# Side-Chain Swaps in a Nanobody Against a PilT Protein-Like Protein

Target, a PilT protein-like protein from Methanospirillum: MNYLFDTHALITLFHNEPGHEIVQSIFEEIENGKADGFISTVTLTELKYLYFKRFGEDESEKRLHPILTSNLTIIPVTISIALSAGSIKKAGISLADAIIASTAREIQAVVVTGDTHFSEMGIEMKKYM

Starting nanobody: EVQLVESGGGLVQPGGSLTLSCAASGSTSNILNMAWYRQAPGKKRELVAGINSLGYPSYADSVKGRFTISRDNAKNSVYLQMNSLRAEDTAVYYCAVRIFQGTVDRHWGQGTLVTVSS

Predicted complex (target, then binder):
Amino acid sequence: MNYLFDTHALITLFHNEPGHEIVQSIFEEIENGKADGFISTVTLTELKYLYFKRFGEDESEKRLHPILTSNLTIIPVTISIALSAGSIKKAGISLADAIIASTAREIQAVVVTGDTHFSEMGIEMKKYM
Amino acid sequence: EVQLVESGGGLVQPGGSLTLSCAASGSTSNILNMAWYRQAPGKKRELVAGINSLGYPSYADSVKGRFTISRDNAKNSVYLQMNSLRAEDTAVYYCAVRIFQGTVDRHWGQGTLVTVSS
């Protein structure tokens, strides 16, 4: 099973937000090599922006470190993913979500998310809320 | 096609050290993460250590502080430095890589045997 985490799933996990237990269970399987976990490079951009804006450079690096040292495989935004995301993007769907949906489709992943938008894009979800 | 060749296994006494090496050849563009797994007799294959495309390592709890994973992207190679070896580290060690070429596929080496005994 391939799991692709969106930005809010990772925030939920690492900040113990409501629903973190479900995300934690999946993440523990990945850390133990029992499932395959992924994030997009666009998710790194979103996390860096949120942490940098709120806490500054040094704290953003500290908060990113557990993600960067995890067993998650980082998927780049390739030309194929970018073009497919452009076809998915529409009003009410952020560009980042379109890229995540495009990535999930290409790697045949279930998106771990608190958002219903991914099923509307035809993407299988693992919802934590 | 990707081929993985492990080397460096052998017999070592408890407390000793070994370095495992794995080189990837063939269609090696877009290697994402690289990892070492192991399988002891009668046990399931388990993840030992991984290293992502940015060079950040991760480790199973049973090997933290004793094993170090590293990679050389220019040589498409991954290494496992194993220190303070114990009898329970005895296993066949497998190199694995994940490649993104329109799909995400995991490729395995043939394995190298590490035996820790006095």

The target site includes strand residues D36, F38 and T73, a stretch from L68 through the polar loop at S70 and N71, and a largely hydrophobic patch around I75, P76, I81 and I107. The nanobody initially sets CDR1 against T73, CDR2 along the L68 stretch, and CDR3 across the strands and patch.

Numbering is sequential along each chain, not by antibody convention. All structures and binding effects here are computed rather than measured.

## Variant 1

Problem: What follows from swapping L32→E in CDR1 and L54→E in CDR2?

Solution: Predicted affinity falls sharply, so the start remains the running best. The leucines rest against target T73 and I74 respectively; with glutamates, the nanobody cannot be placed reliably. Burying charge there may be costly, though either swap could be responsible.

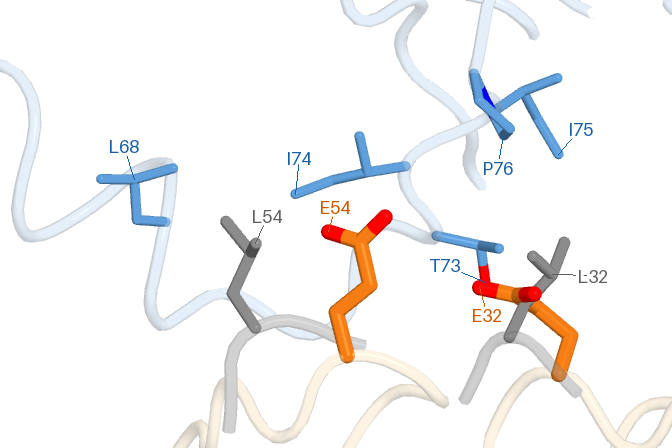
L32→E and L54→E, with old side chains gray, new ones orange, and target L68, T73, I74, I75 and P76 blue. Each close-up shows one of several predicted models, with close polar atoms joined by dashes; the text goes by what most predictions agree on, which may be fewer bonds.

## Variant 2

Problem: How do N33→K in CDR1 and R98→H in CDR3 fare?

Solution: The variant ranks better and becomes the running best. Where asparagine hydrogen-bonds to target T73, lysine reaches N71's backbone and side chain while still touching T73. Histidine trades arginine's salt bridge with target D36 and contact with F38 for hydrogen bonds to D36 and T73. Both plausibly suit this polar surface, but their contributions cannot be separated.

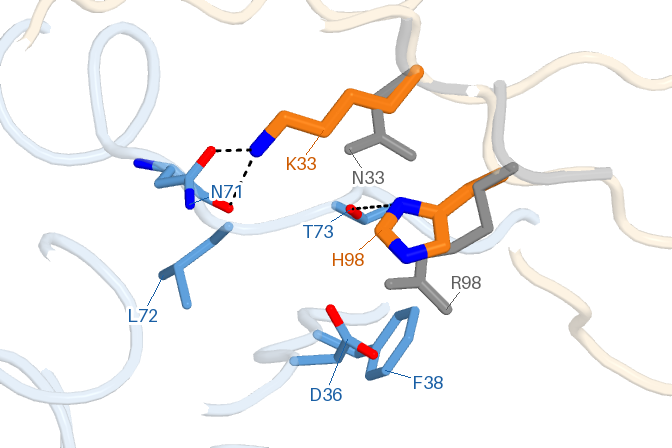
N33→K and R98→H with target D36, F38, N71, L72 and T73.

## Variant 3

Problem: What does S58→G in CDR2 do?

Solution: Predicted affinity rises greatly, and glycine is kept. Serine only grazes target T69, S70 and N71; glycine grazes T69. Elsewhere, binder K33 shifts its hydrogen bonding from target N71 to S70's backbone, framework Y37 bonds to N71, and binder H98 meets target F38. Removing the side chain may let neighbours settle more favorably.

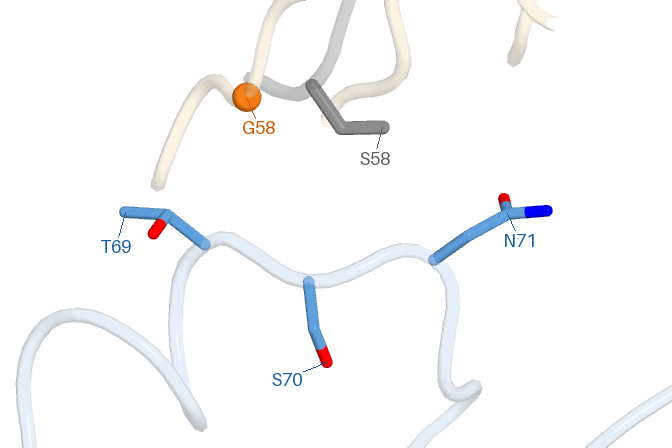
S58→G with target T69, S70 and N71.

## Variant 4

Problem: How does K33→L in CDR1 compare?

Solution: It is a poorer predicted binder, so lysine stays. Leucine still lies against target N71 and T73 but cannot hydrogen-bond to S70's backbone, suggesting that lysine's polar tip matters. Binder T103 also loses its bond to the backbone of target E106.

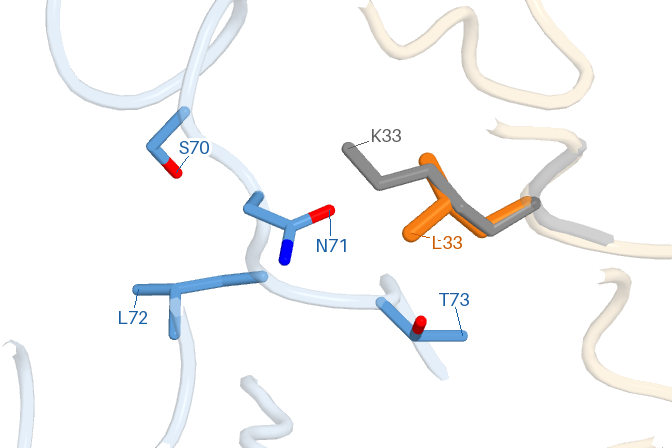
K33→L with target S70, N71, L72 and T73.

## Variant 5

Problem: What is the effect of G102→R in CDR3?

Solution: Predicted affinity is essentially unchanged, and the swap is dropped. Both residues merely brush target E106, with no salt bridge despite arginine's complementary charge. Binder F100 gains contact with target E106 and I107, to no evident benefit.

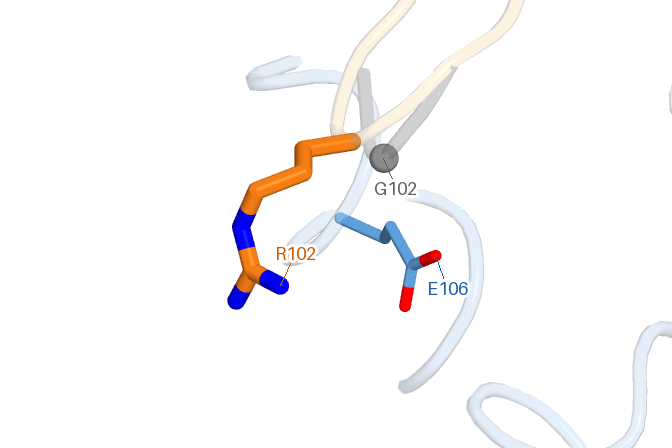
G102→R with target E106.

## Variant 6

Problem: What happens with G58→S in CDR2 plus H98→N in CDR3?

Solution: The variant ranks far worse and is discarded. Serine presses on target S70, and binder K33 and Y37 lose their respective bonds to target S70 and N71. Asparagine bonds to target T73 but gives up D36 and F38. Restoring serine undoes variant 3's large gain, so asparagine's own cost is uncertain.

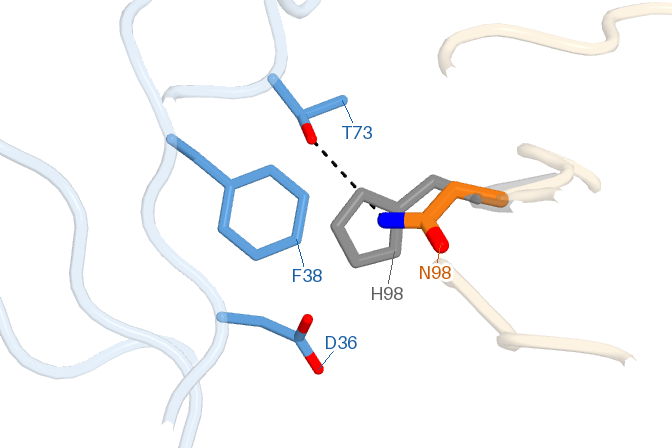
H98→N with target D36, F38 and T73.

## Variant 7

Problem: How does the nanobody respond to H98→Y alone?

Solution: Predicted affinity is lower, so histidine remains. Histidine hydrogen-bonds to target D36 and T73 and leans on F38, whereas tyrosine only skims D36 and T73. The larger ring probably cannot position its hydroxyl to replace those bonds.

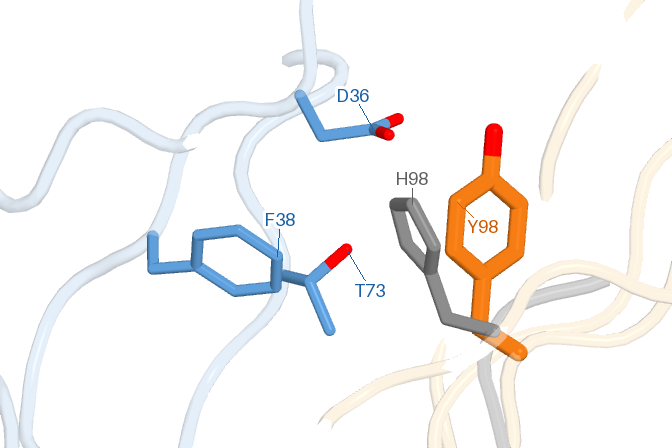
H98→Y with target D36, F38 and T73.

## Variant 8

Problem: What do N52→T in CDR2 and R106→K in CDR3 do together?

Solution: They are predicted to diminish binding, and neither is kept. Threonine loses asparagine's hydrogen bond to the backbone of target L68. Lysine preserves the salt bridge with target D36 but lacks arginine's packing and backbone bond at target G33. Shorter reach at either position could explain the decline.

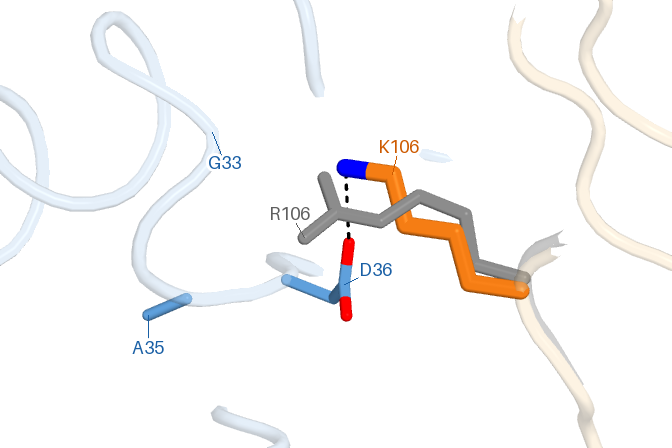
R106→K with target G33, A35 and D36.

## Variant 9

Problem: Where does a nanobody with K33→T and G58→T rank?

Solution: It ranks worse, leaving the running best in place. Binder T33 bonds to target T73, giving up lysine's contacts with S70 and N71. Unlike glycine, binder T58 lies against target T69, S70 and N71 and bonds to T69's backbone. Lost reach at 33 or added bulk at 58 may outweigh these new contacts.

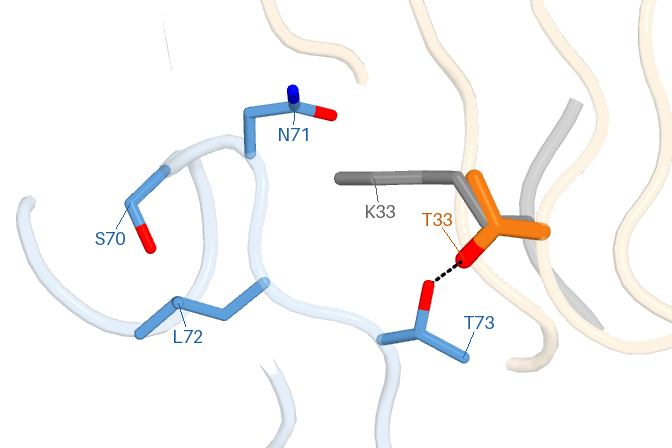
K33→T with target S70, N71, L72 and T73.

## Variant 10

Problem: What comes of L54→A in CDR2?

Solution: Predicted affinity is higher, making this the running best. By now leucine has no consistent contact with the target, and alanine has none either. The contacts do not explain the gain.

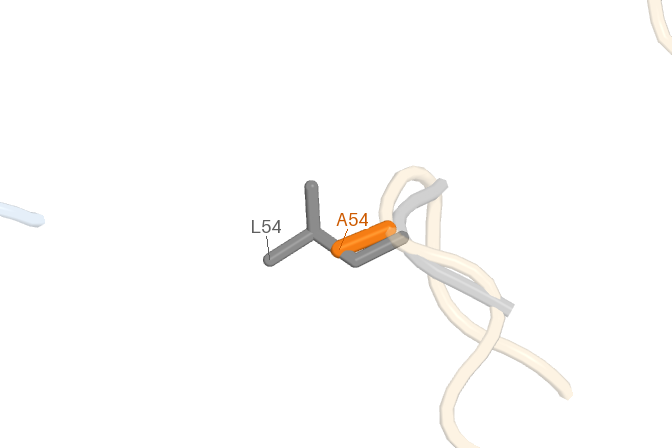
L54→A, with no target residue near enough to draw.

## Variant 11

Problem: How do Y56→L in CDR2 and H98→F in CDR3 compare with the running best?

Solution: The variant ranks about level and is not adopted. Leucine keeps tyrosine's contact with target L68. Phenylalanine loses histidine's hydrogen bonds but still fits against target D36, F38 and T73. A well-seated ring may matter more than those bonds, although the swaps could be offsetting each other.

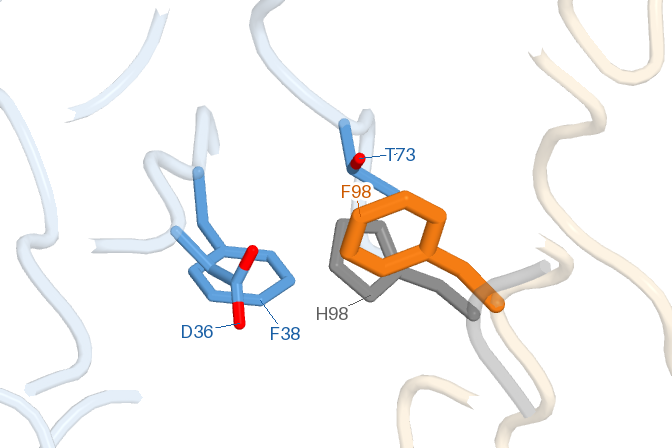
H98→F with target D36, F38 and T73.

## Variant 12

Problem: What follows from F100→N and V104→T in CDR3?

Solution: Predicted affinity falls steeply, and both are dropped. Phenylalanine spans target I75, P76, T78, I81, E106 and I107; asparagine scarcely reaches T78. Threonine retains valine's contact with target F38 but loses I107. Polar side chains probably cover this greasy patch poorly, though neither swap is isolated.

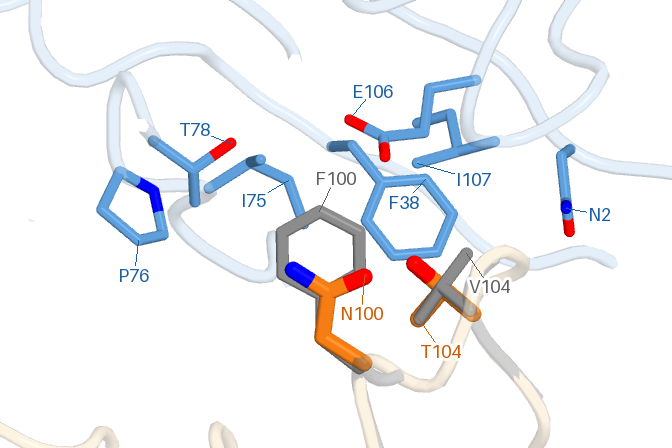
F100→N and V104→T with target F38, I75, P76, T78, E106 and I107.

## Variant 13

Problem: What does G58→T in CDR2 do by itself?

Solution: It gives a poorer predicted binder, so glycine stays. Threonine replaces a glancing contact with packing and hydrogen bonds at target T69 and S70, while binder F100 loses target I81. As with serine, a side chain here may disturb how the wider interface sits.

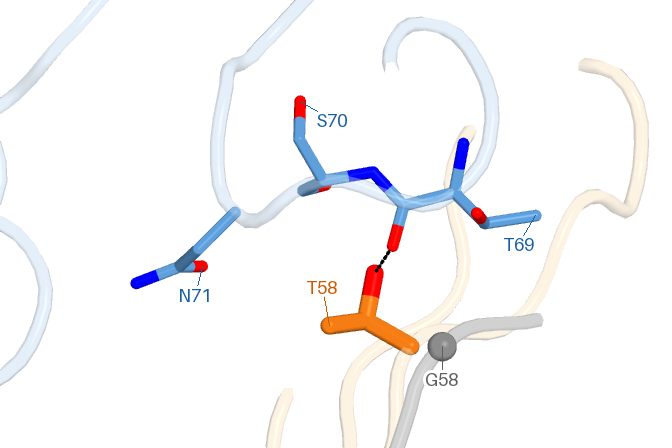
G58→T with target T69, S70 and N71.

## Variant 14

Problem: How does F100→M in CDR3 fare?

Solution: Predicted affinity holds roughly steady, and phenylalanine is retained. Of the ring's broad footprint, methionine keeps only target I75. The contacts leave this tolerance unexplained, though hydrophobic character may matter more than coverage.

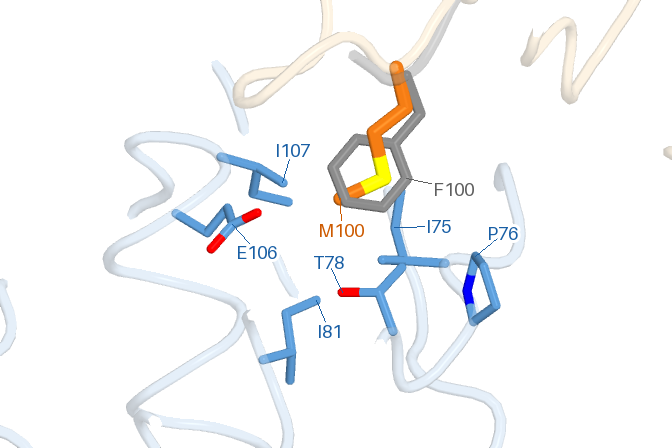
F100→M with target I75, P76, T78, I81, E106 and I107.

## Variant 15

Problem: What happens with Y56→F in CDR2 and H98→R in CDR3?

Solution: The variant ranks far worse, and neither swap is kept. Phenylalanine retains target L68 and adds T69. Arginine forms a salt bridge with target D36 but loses F38 and histidine's hydrogen bonds, while framework Y37 lets go of target G33 and N71. The long arginine may fit poorly, but losing tyrosine's hydroxyl could also contribute.

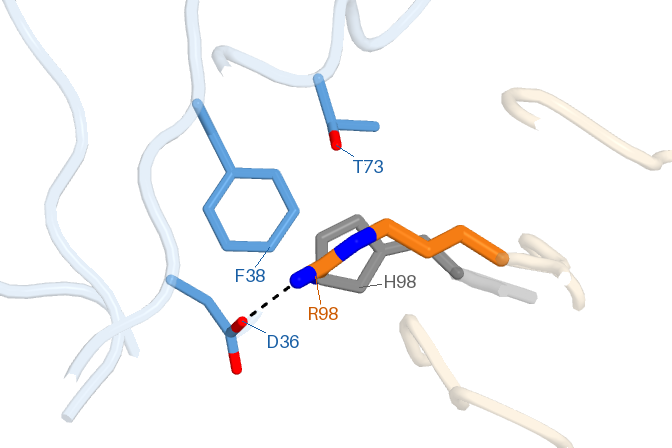
H98→R with target D36, F38 and T73.

## What the target wants

The overall best carries N33→K, L54→A, S58→G and R98→H. It ranks far better than the start and has a confidently predicted interface.

Final nanobody: EVQLVESGGGLVQPGGSLTLSCAASGSTSNILKMAWYRQAPGKKRELVAGINSAGYPGYADSVKGRFTISRDNAKNSVYLQMNSLRAEDTAVYYCAVHIFQGTVDRHWGQGTLVTVSS

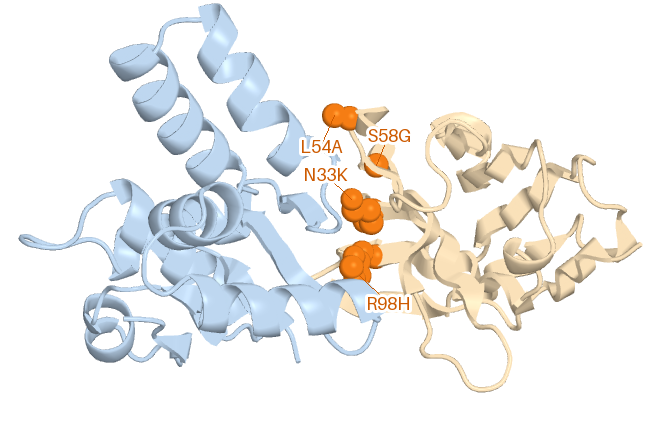
The final complex, with the target pale blue, the binder pale orange, and side chains that differ from the start as orange spheres.

Over the target's hydrophobic patch, the predictions favor nonpolar binder residues: phenylalanine or methionine at 100, alongside V104. Around target D36, they favor binder R106 and a compact ring at 98. Histidine serves there, and phenylalanine is tolerated when paired with Y56→L.

Along target L68 to T73, they favor the binder's long, polar K33, hydrogen bonds from N52 and Y37, packing from position 56, and especially glycine at 58. Alanine is preferred to leucine at 54, for reasons unclear.

The predictions argue against serine or threonine at binder position 58, leucine at 33 and tyrosine at 98. From paired swaps only, they also disfavor glutamates at 32 and 54, polar residues at 100 and 104, T52 with K106, and F56 with R98. Overall fit appears to count for more than an added hydrogen bond or salt bridge.